# Changing a minibinder against a RimI-like acetylase

The target was the ribosomal protein S18 acetylase RimI-like enzyme from Bacillaceae.

Target sequence: MRIVRYAQIDDLESLVQIDCQVIGNENRHGHIKEAILEKRCLVVRERETTAGFLIFNNHFFGNTFVSLIIVSPEERRKGNASLLLKHVEEISPSDKIFSSTNQSNRNMQKTFQVNGYSQSGKIENLDPGDPEIVYYKPRR

Starting minibinder sequence: NEEEDQKELREAAEEYIRALRAEKAAPKDDFKAQKKADKEADKAEDKFDEAYKKKYGRYPGYDDKIAVLFKYGGKLSDF

The two are predicted to dock like this:
């Protein structure tokens, strides 16, 4: 019964609160609002519960890049990240989808792998000692 | 061998089920207990994922996890 759709402005406060539970502040409020207004934000819901969201853009060498996946702590380990990824793949205009996560984030790396993503590179020096691992998936 | 891999997966599944139940049972007004239970559930999940990969050659998706956990005593309420 979990459904993924474009986030709407009425979702903003729920998404900001979920993000705050994860990062401890509301510093991304403006970023999330902008993504919603630009139709770059997806939300996953079950009934009246907002479980998480995904922000993407189409400016990674002309390809879709998933820049943020956030799941409510209470909704973890229920397949929400995979549902968000599947949906962005359905709507993406590009032949490839890219994303990334820190090397220390084992759960997100496993999520990419089970969704058919492969490692496509590593970016050092964004977080010393914890490089950003780039993943990609061809759409066909 | 296959029997050893299956035993390892069963034990990891049972441990993960216990960790999920302990997480739900942690006092909701105790942030330290909630954080500790979440961390223990992450450890149990990681051990389960590795045992699954050892047996099947790939990490489990959500549906794969549900199927195995139900086989070893898991319930919908655990998820």
């Amino acid at each position: 019964m979990r459904i993924v759709r474009y986030a709407q402005i009425d979702d903003l406060e729920s998404l900001v609160q979920i993000d705050c539970q994860v990062i401890g502040n509301e510093n991304r409020h403006g970023h999330i609002k902008e993504a919603i207004l630009e139709k770059r934000c997806l939300v996953v819901r079950e009934r009246e519960t907002t479980a998480g969201f995904l922000i993407f853009n189409n400016h990674f060498f002309g390809n879709t890049f998933v820049s943020l996946i956030i799941v409510s702590p209470e909704e973890r380990r229920k397949g929400n990240a995979s549902l968000l990824l599947k949906h962005v793949e359905e709507i993406s205009p590009s032949d490839k989808i890219f994303s990334s996560t820190n090397q220390s984030n084992r759960n997100m790396q496993k999520t990419f792998q089970v969704n058919g993503y492969s490692q496509s590179g590593k970016i050092e020096n964004l977080d010393p000692g914890d490089p950003e691992i780039v993943y990609y998936k061809p759409r066909r | 061998n296959e029997e050893e891999d299956q035993k390892e997966l069963r034990e990891a599944a049972e441990e993960y089920i216990r960790a999920l139940r302990a997480e739900k049972a942690a006092p909701k007004d105790d942030f330290k207990a909630q954080k500790k239970a979440d961390k223990e559930a992450d450890k149990a999940e990681d051990k389960f994922d590795e045992a699954y990969k050892k047996k099947y050659g790939r990490y489990p998706g959500y549906d794969d996890k549900i199927a195995v956990l139900f086989k070893y005593g898991g319930k919908l309420s655990d998820f």

All structures and binding effects described here were predicted by computer, and none was measured in a laboratory.

1. The thing to know about D38S, P60M and G61M is that together they weakened the predicted interaction with the target. Asp38, in the binder's second helix, had formed salt bridges with target Arg76 and Arg77, whereas serine offered only hydrogen bonds. In the following loop, Met61 settled against target Val114, while Met60 grazed it as proline had. The added nonpolar contact may have been too little to repay the lost charge pairing. The starting sequence remained the best design so far.

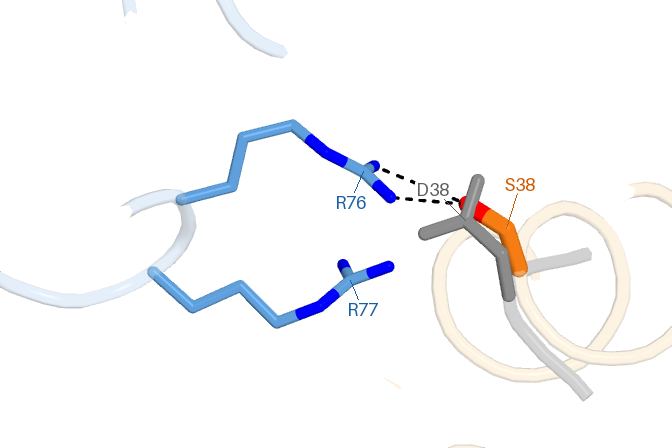
D38S beside target Arg76 and Arg77, with the old side chain in gray, the new one in orange and target residues in blue. In every panel, a dashed line is a polar contact in that particular model; some don't hold up in repeat predictions, and the text doesn't count them.

2. The predicted binding call for Y62F was a gain. Tyr62, in the binder's third helix, had rested against target Arg77, Lys78 and Gly79, and phenylalanine kept the same partners. The contacts therefore did not explain the gain, though a ring without a hydroxyl may be easier to shield from water. Y62F was carried forward.

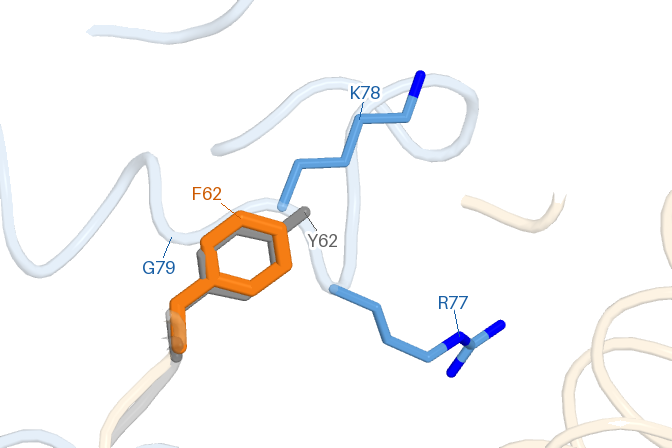
Y62F beside target Arg77, Lys78 and Gly79.

3. I66V rendered the binder neither clearly more nor less potent in predicted binding. Neither isoleucine nor valine at this third-helix position made lasting contact with the target, so a slightly shorter side chain probably mattered little. A backbone hydrogen bond appeared between binder Asp38 and target Arg77 without evident benefit, and this design was set aside.

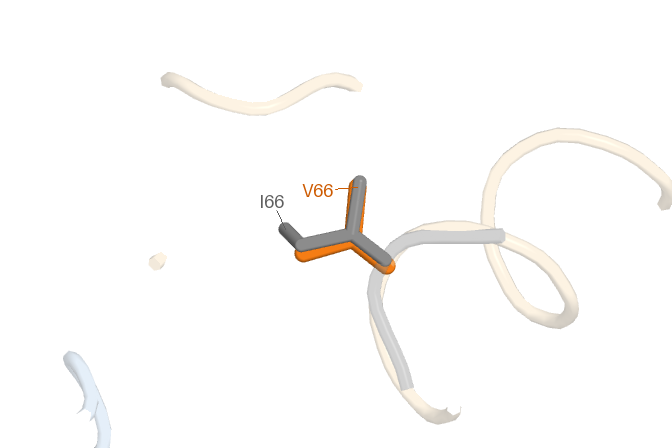
I66V, with no target residue near enough to be shown.

4. The expected effect of Y16R on affinity was strongly detrimental. Tyr16, in the binder's first helix, had leaned on target Arg77, and with arginine there the binder could not be placed reliably on the target. A likely reason is that the change exchanged an aromatic surface for a positive charge next to another positive charge. Tyr16 stayed.

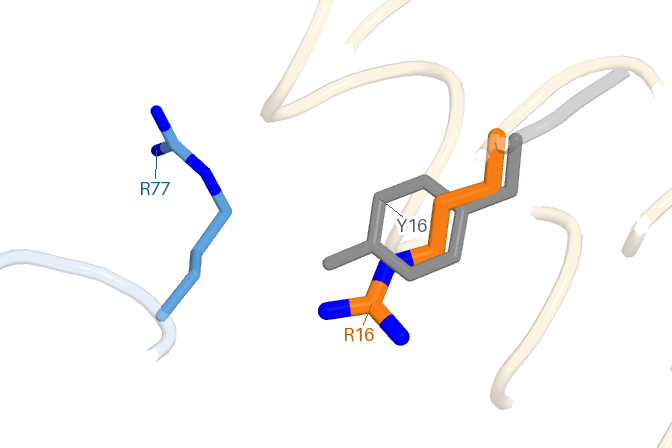
Y16R next to target Arg77.

5. The main point about E23Q, E45Q and F62L is that they greatly weakened the modelled interaction. All three binder positions had met target Arg77: first-helix Glu23 through a salt bridge, and second-helix Glu45 and third-helix Phe62 through packing. The new design had no dependable bound structure. Removing two negative charges and a ring around one arginine could explain this, but no single change could be blamed, and none was kept.

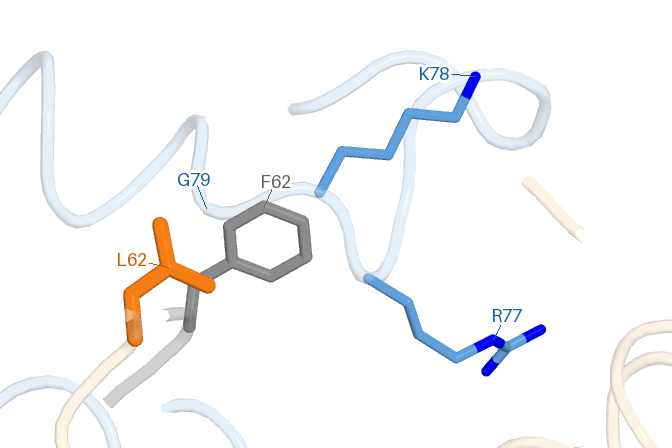
F62L laid onto the earlier design's pose, with target Arg77, Lys78 and Gly79.

6. For E23Y, the computed binding call was essentially no change. The binder traded the salt bridge from Glu23 to target Arg77 for a hydrogen bond from tyrosine to the backbone of target Pro73. Elsewhere, Arg77 gained a salt bridge with binder Glu45 and a backbone hydrogen bond with binder Asp38, while binder Asp42 lost its bridge to target Arg76. These shifts may have roughly cancelled, and the best design so far still carried only Y62F.

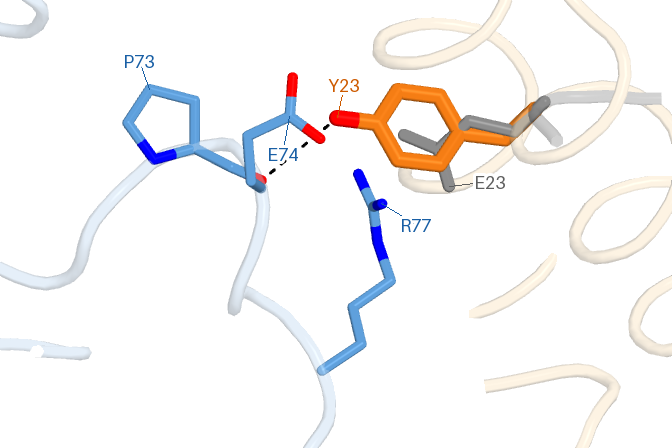
E23Y near target Pro73, Glu74 and Arg77.

7. D42L, D46E and D49E made the binder far less potent in predicted binding. These aspartates lined the binder's second helix, where Asp42 had paired with target Arg76 and Arg77, Asp46 with target Arg106 and Lys110, and Asp49 with Lys110. No trustworthy arrangement of the complex emerged afterward. Leucine removed a charge and the longer glutamates could have displaced two others, so either effect may have spoiled the match to this basic surface. The aspartates were retained.

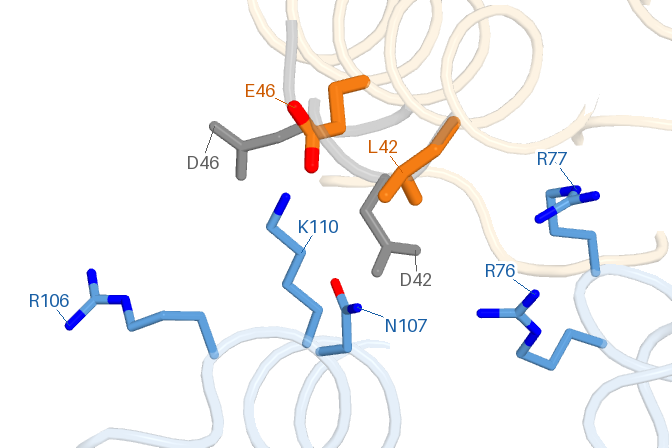
D42L and D46E with target Arg76, Arg77, Arg106, Asn107 and Lys110.

8. From Y16F, D49A and F79M, no appreciable effect on affinity was expected. Binder Phe16 still lay against target Arg77, and Met79, at the binder's end, only brushed target Arg77 and Lys78, as phenylalanine had. Binder Ala49 kept touching target Lys110 but could not form the salt bridge. New polar contacts, from binder Asp38 and Glu45 to target Arg77 and from binder Asp42 to target Asn107, may have compensated. The changes were not adopted.

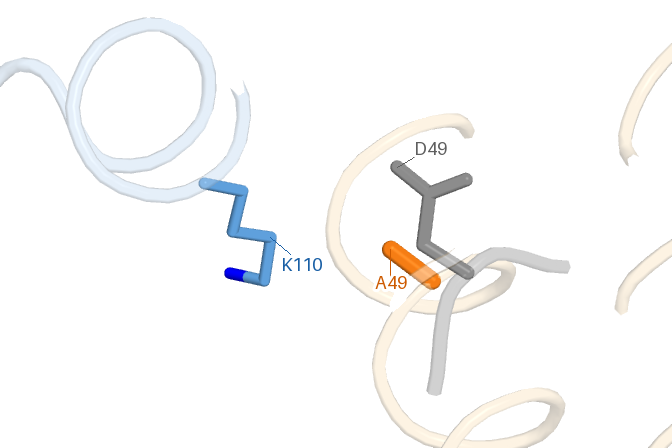
D49A beside target Lys110.

9. What stood out about E23R, D46N and G61V was that they sharply weakened the predicted interaction, leaving the binder's placement uncertain. Binder Glu23 had paired with target Arg77, and binder Asp46 with target Arg106 and Lys110, while Gly61 in the binder's loop had skimmed target Val114. Reversing one charge and neutralizing another probably reduced attraction to the site, and valine may also have strained the loop. The best design so far stood.

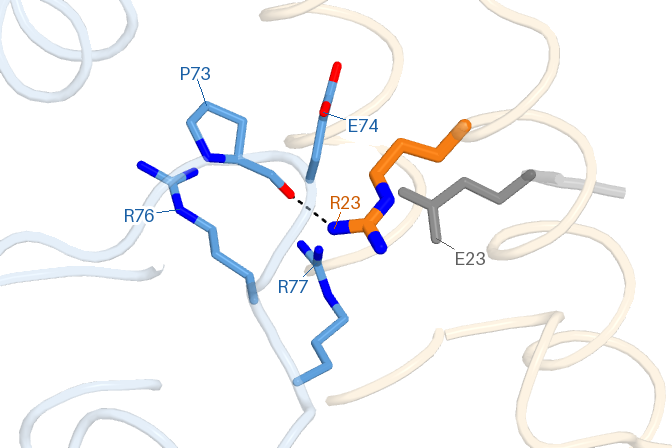
E23R among target Pro73, Glu74, Arg76 and Arg77.

10. The modelled binding call for E2D, E23Y and F70E was a gain. Binder positions 2 and 70, in the first and third helices, had no persistent target contact before or after. Binder Tyr23 replaced a salt bridge with glancing contact to target Pro73, Glu74 and Arg77, and binder Tyr16 stopped packing against Arg77. These contacts did not account for the improvement. Since E23Y alone had made little difference, at least one other change seemed necessary, perhaps Glu70 restoring negative charge. All three joined Y62F in the best design so far.

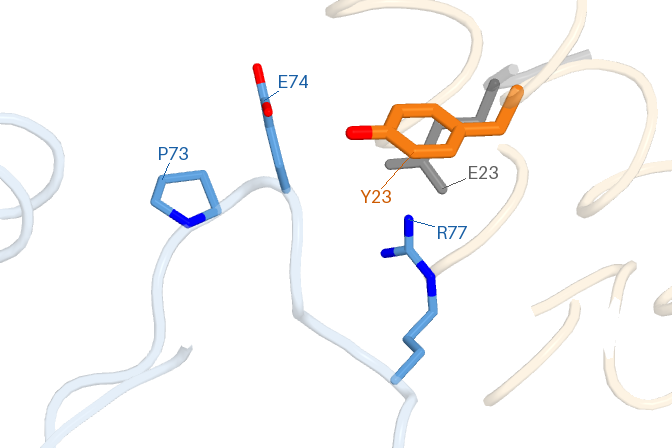
E23Y alongside target Pro73, Glu74 and Arg77.

11. A41G, F62I and F79L left the binder much less potent in computed binding. Binder Ile62 still reached target Lys78 and Gly79 but lost the ring's contact with target Arg77. Binder Gly41 stayed at the fringe of Arg77, as alanine had, though glycine may have loosened the second helix. Binder Leu79 gained a backbone hydrogen bond to Lys78, and binder Asp38 and Glu45 added polar contacts to Arg77, but these were evidently not enough. The design was dropped.

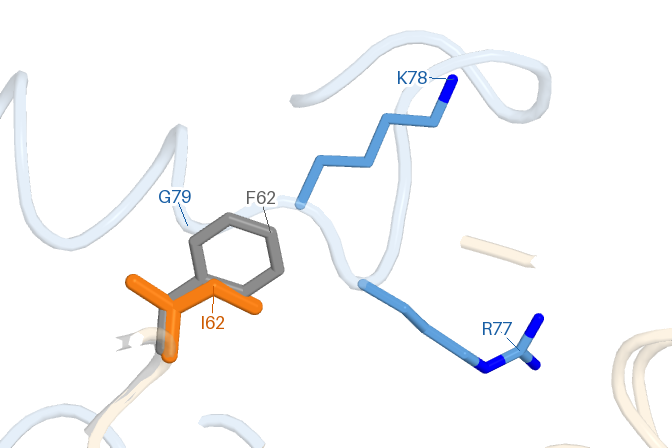
F62I beside target Arg77, Lys78 and Gly79.

12. The predicted effect of K28F, E50K and F62E on affinity was severely detrimental, and no credible complex was found. Binder Lys28 had sat in a loop without a regular target partner. Binder Glu50, however, had bridged to target Arg106, so lysine there probably introduced repulsion. Binder Glu62 also lacked the ring that had covered target Arg77, Lys78 and Gly79, and a charge may be a poor substitute for that packing. None of the changes was kept.

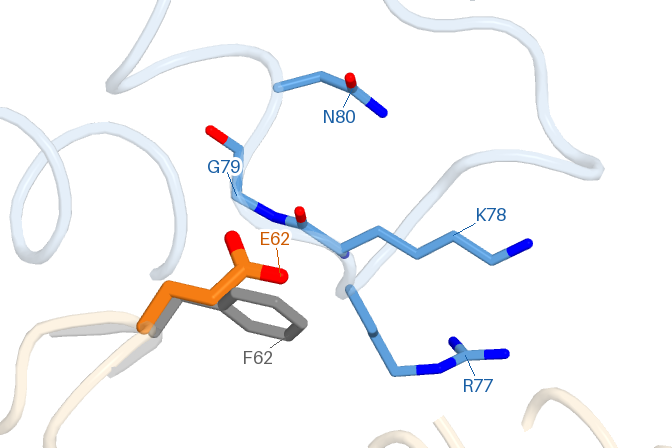
F62E laid onto the earlier design's pose, with target Arg77, Lys78, Gly79 and Asn80.

13. The thing to know about Y23F, E45L and F62V is that they left the predicted strength of the interaction about where it was. The binder, however, sat differently. Its Phe23 now met target Tyr6 and Lys39, its Val62 met target Leu37 and Glu38, and its Leu45 had no stable partner. All three positions had previously been near target Arg77, so this result did not show that the original site tolerated these side chains. The best design so far was unchanged.

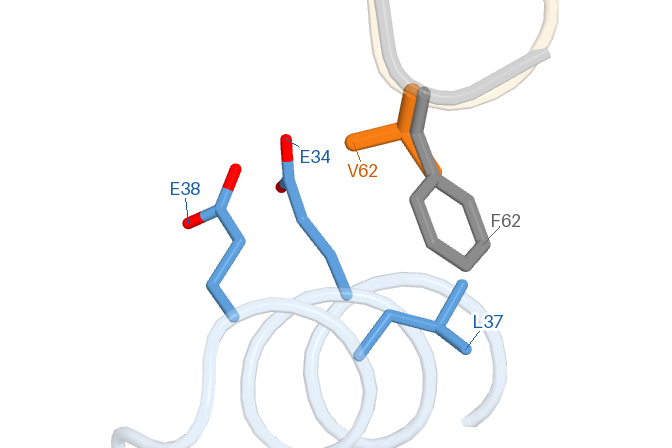
F62V with the old binder laid onto the new pose, near target Glu34, Leu37 and Glu38.

14. For Q34K, P60G and I66V, the predicted binding call was a gain. Binder positions 34 and 66, in the second and third helices, still made no sustained target contact, and Gly60 only grazed target Val114, as proline had. Elsewhere, binder Tyr16 and Phe79 both closed onto target Arg77. A more flexible loop may have let these rings settle, although this design did not isolate P60G. All three changes were carried forward.

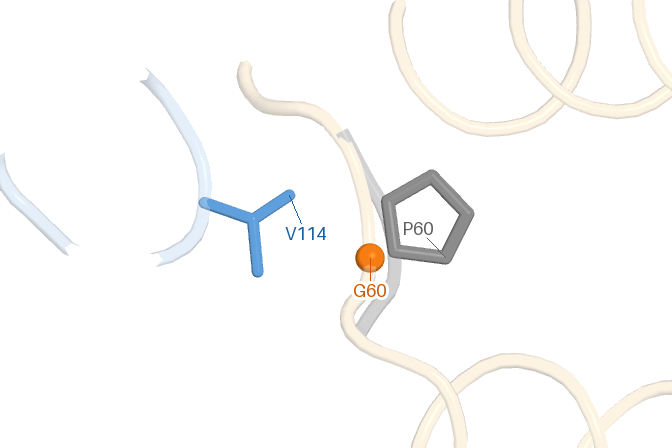
P60G near target Val114.

15. L20K, E45V and F62L rendered the binder far less potent in modelled binding, with no well-defined bound position. Leu20, in the binder's first helix, had lightly touched target Arg77, while binder Glu45 and Phe62 had pressed against it. Adding a positive charge while removing an acid and a ring probably made these surroundings inhospitable to arginine. The changes were discarded.

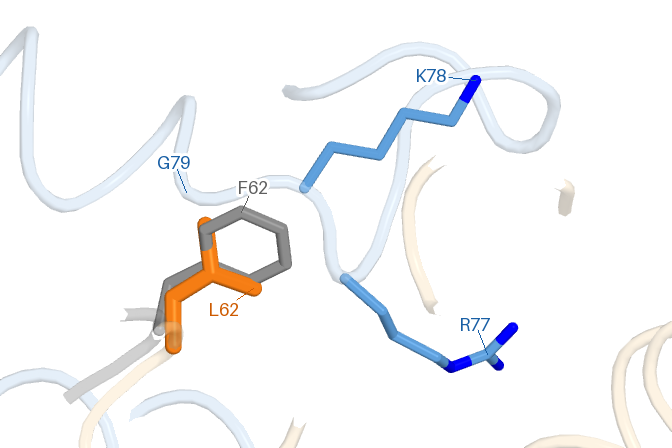
F62L next to target Arg77, Lys78 and Gly79.

16. The expected effect of D49Y on affinity was detrimental. Binder Asp49 had packed and paired with target Lys110, whereas tyrosine lay against target Val114. Binder Ala41, Asp42 and Asp46 gained contacts with target Arg77, Asn107 and Lys110, respectively. However, binder Asp46 and Glu50 lost their salt bridges to target Arg106, and binder Tyr16 came away from Arg77. Because alanine had been tolerated here alongside other changes, the bulky ring shifting the interface seemed a likelier cause than lost charge alone. Asp49 stayed.

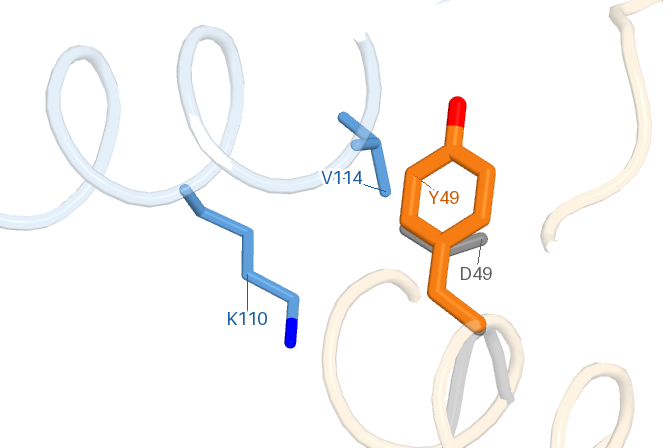
D49Y with the old binder laid onto the new pose, beside target Lys110 and Val114.

The best design overall was design 14, which carried E2D, E23Y, Q34K, P60G, Y62F, I66V and F70E. It was predicted to bind far better than the starting minibinder, and its interface was modelled with confidence.

Final sequence: NDEEDQKELREAAEEYIRALRAYKAAPKDDFKAKKKADKEADKAEDKFDEAYKKKYGRYGGFDDKVAVLEKYGGKLSDF

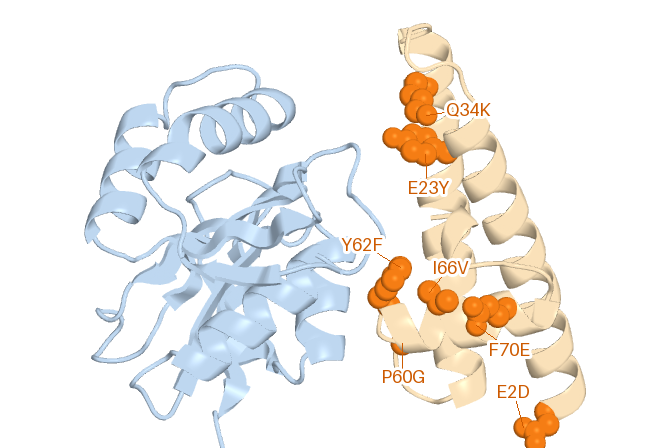
The whole final complex, with the target in pale blue, the binder in pale orange and side chains that differ from the start as orange spheres.

The predictions favored a binder that presented an acidic helix to this basic target surface. Binder Asp38 and Asp42 paired with target Arg76 and Arg77, binder Asp46 and Glu50 with target Arg106 and Lys110, and binder Asp49 with Lys110. Binder Tyr59 added packing against target Lys110 and Gln113. Target Arg77 was the hub, also surrounded by binder Tyr16, Glu45, Phe62 and Phe79. Phenylalanine was the preferred side chain at binder position 62, position 16 appeared to suit an aromatic ring, and position 49 a small residue. Position 23 accepted either glutamate or tyrosine.

The predictions argued against positive charges near target Arg77 or Arg106, a bulky ring at binder position 49, and disturbing several interface acids at once. Every design without an aromatic ring at binder position 62 either fared far worse or sat differently on the target. Those designs all carried other changes too, but the pattern favored keeping phenylalanine against target Arg77, Lys78 and Gly79.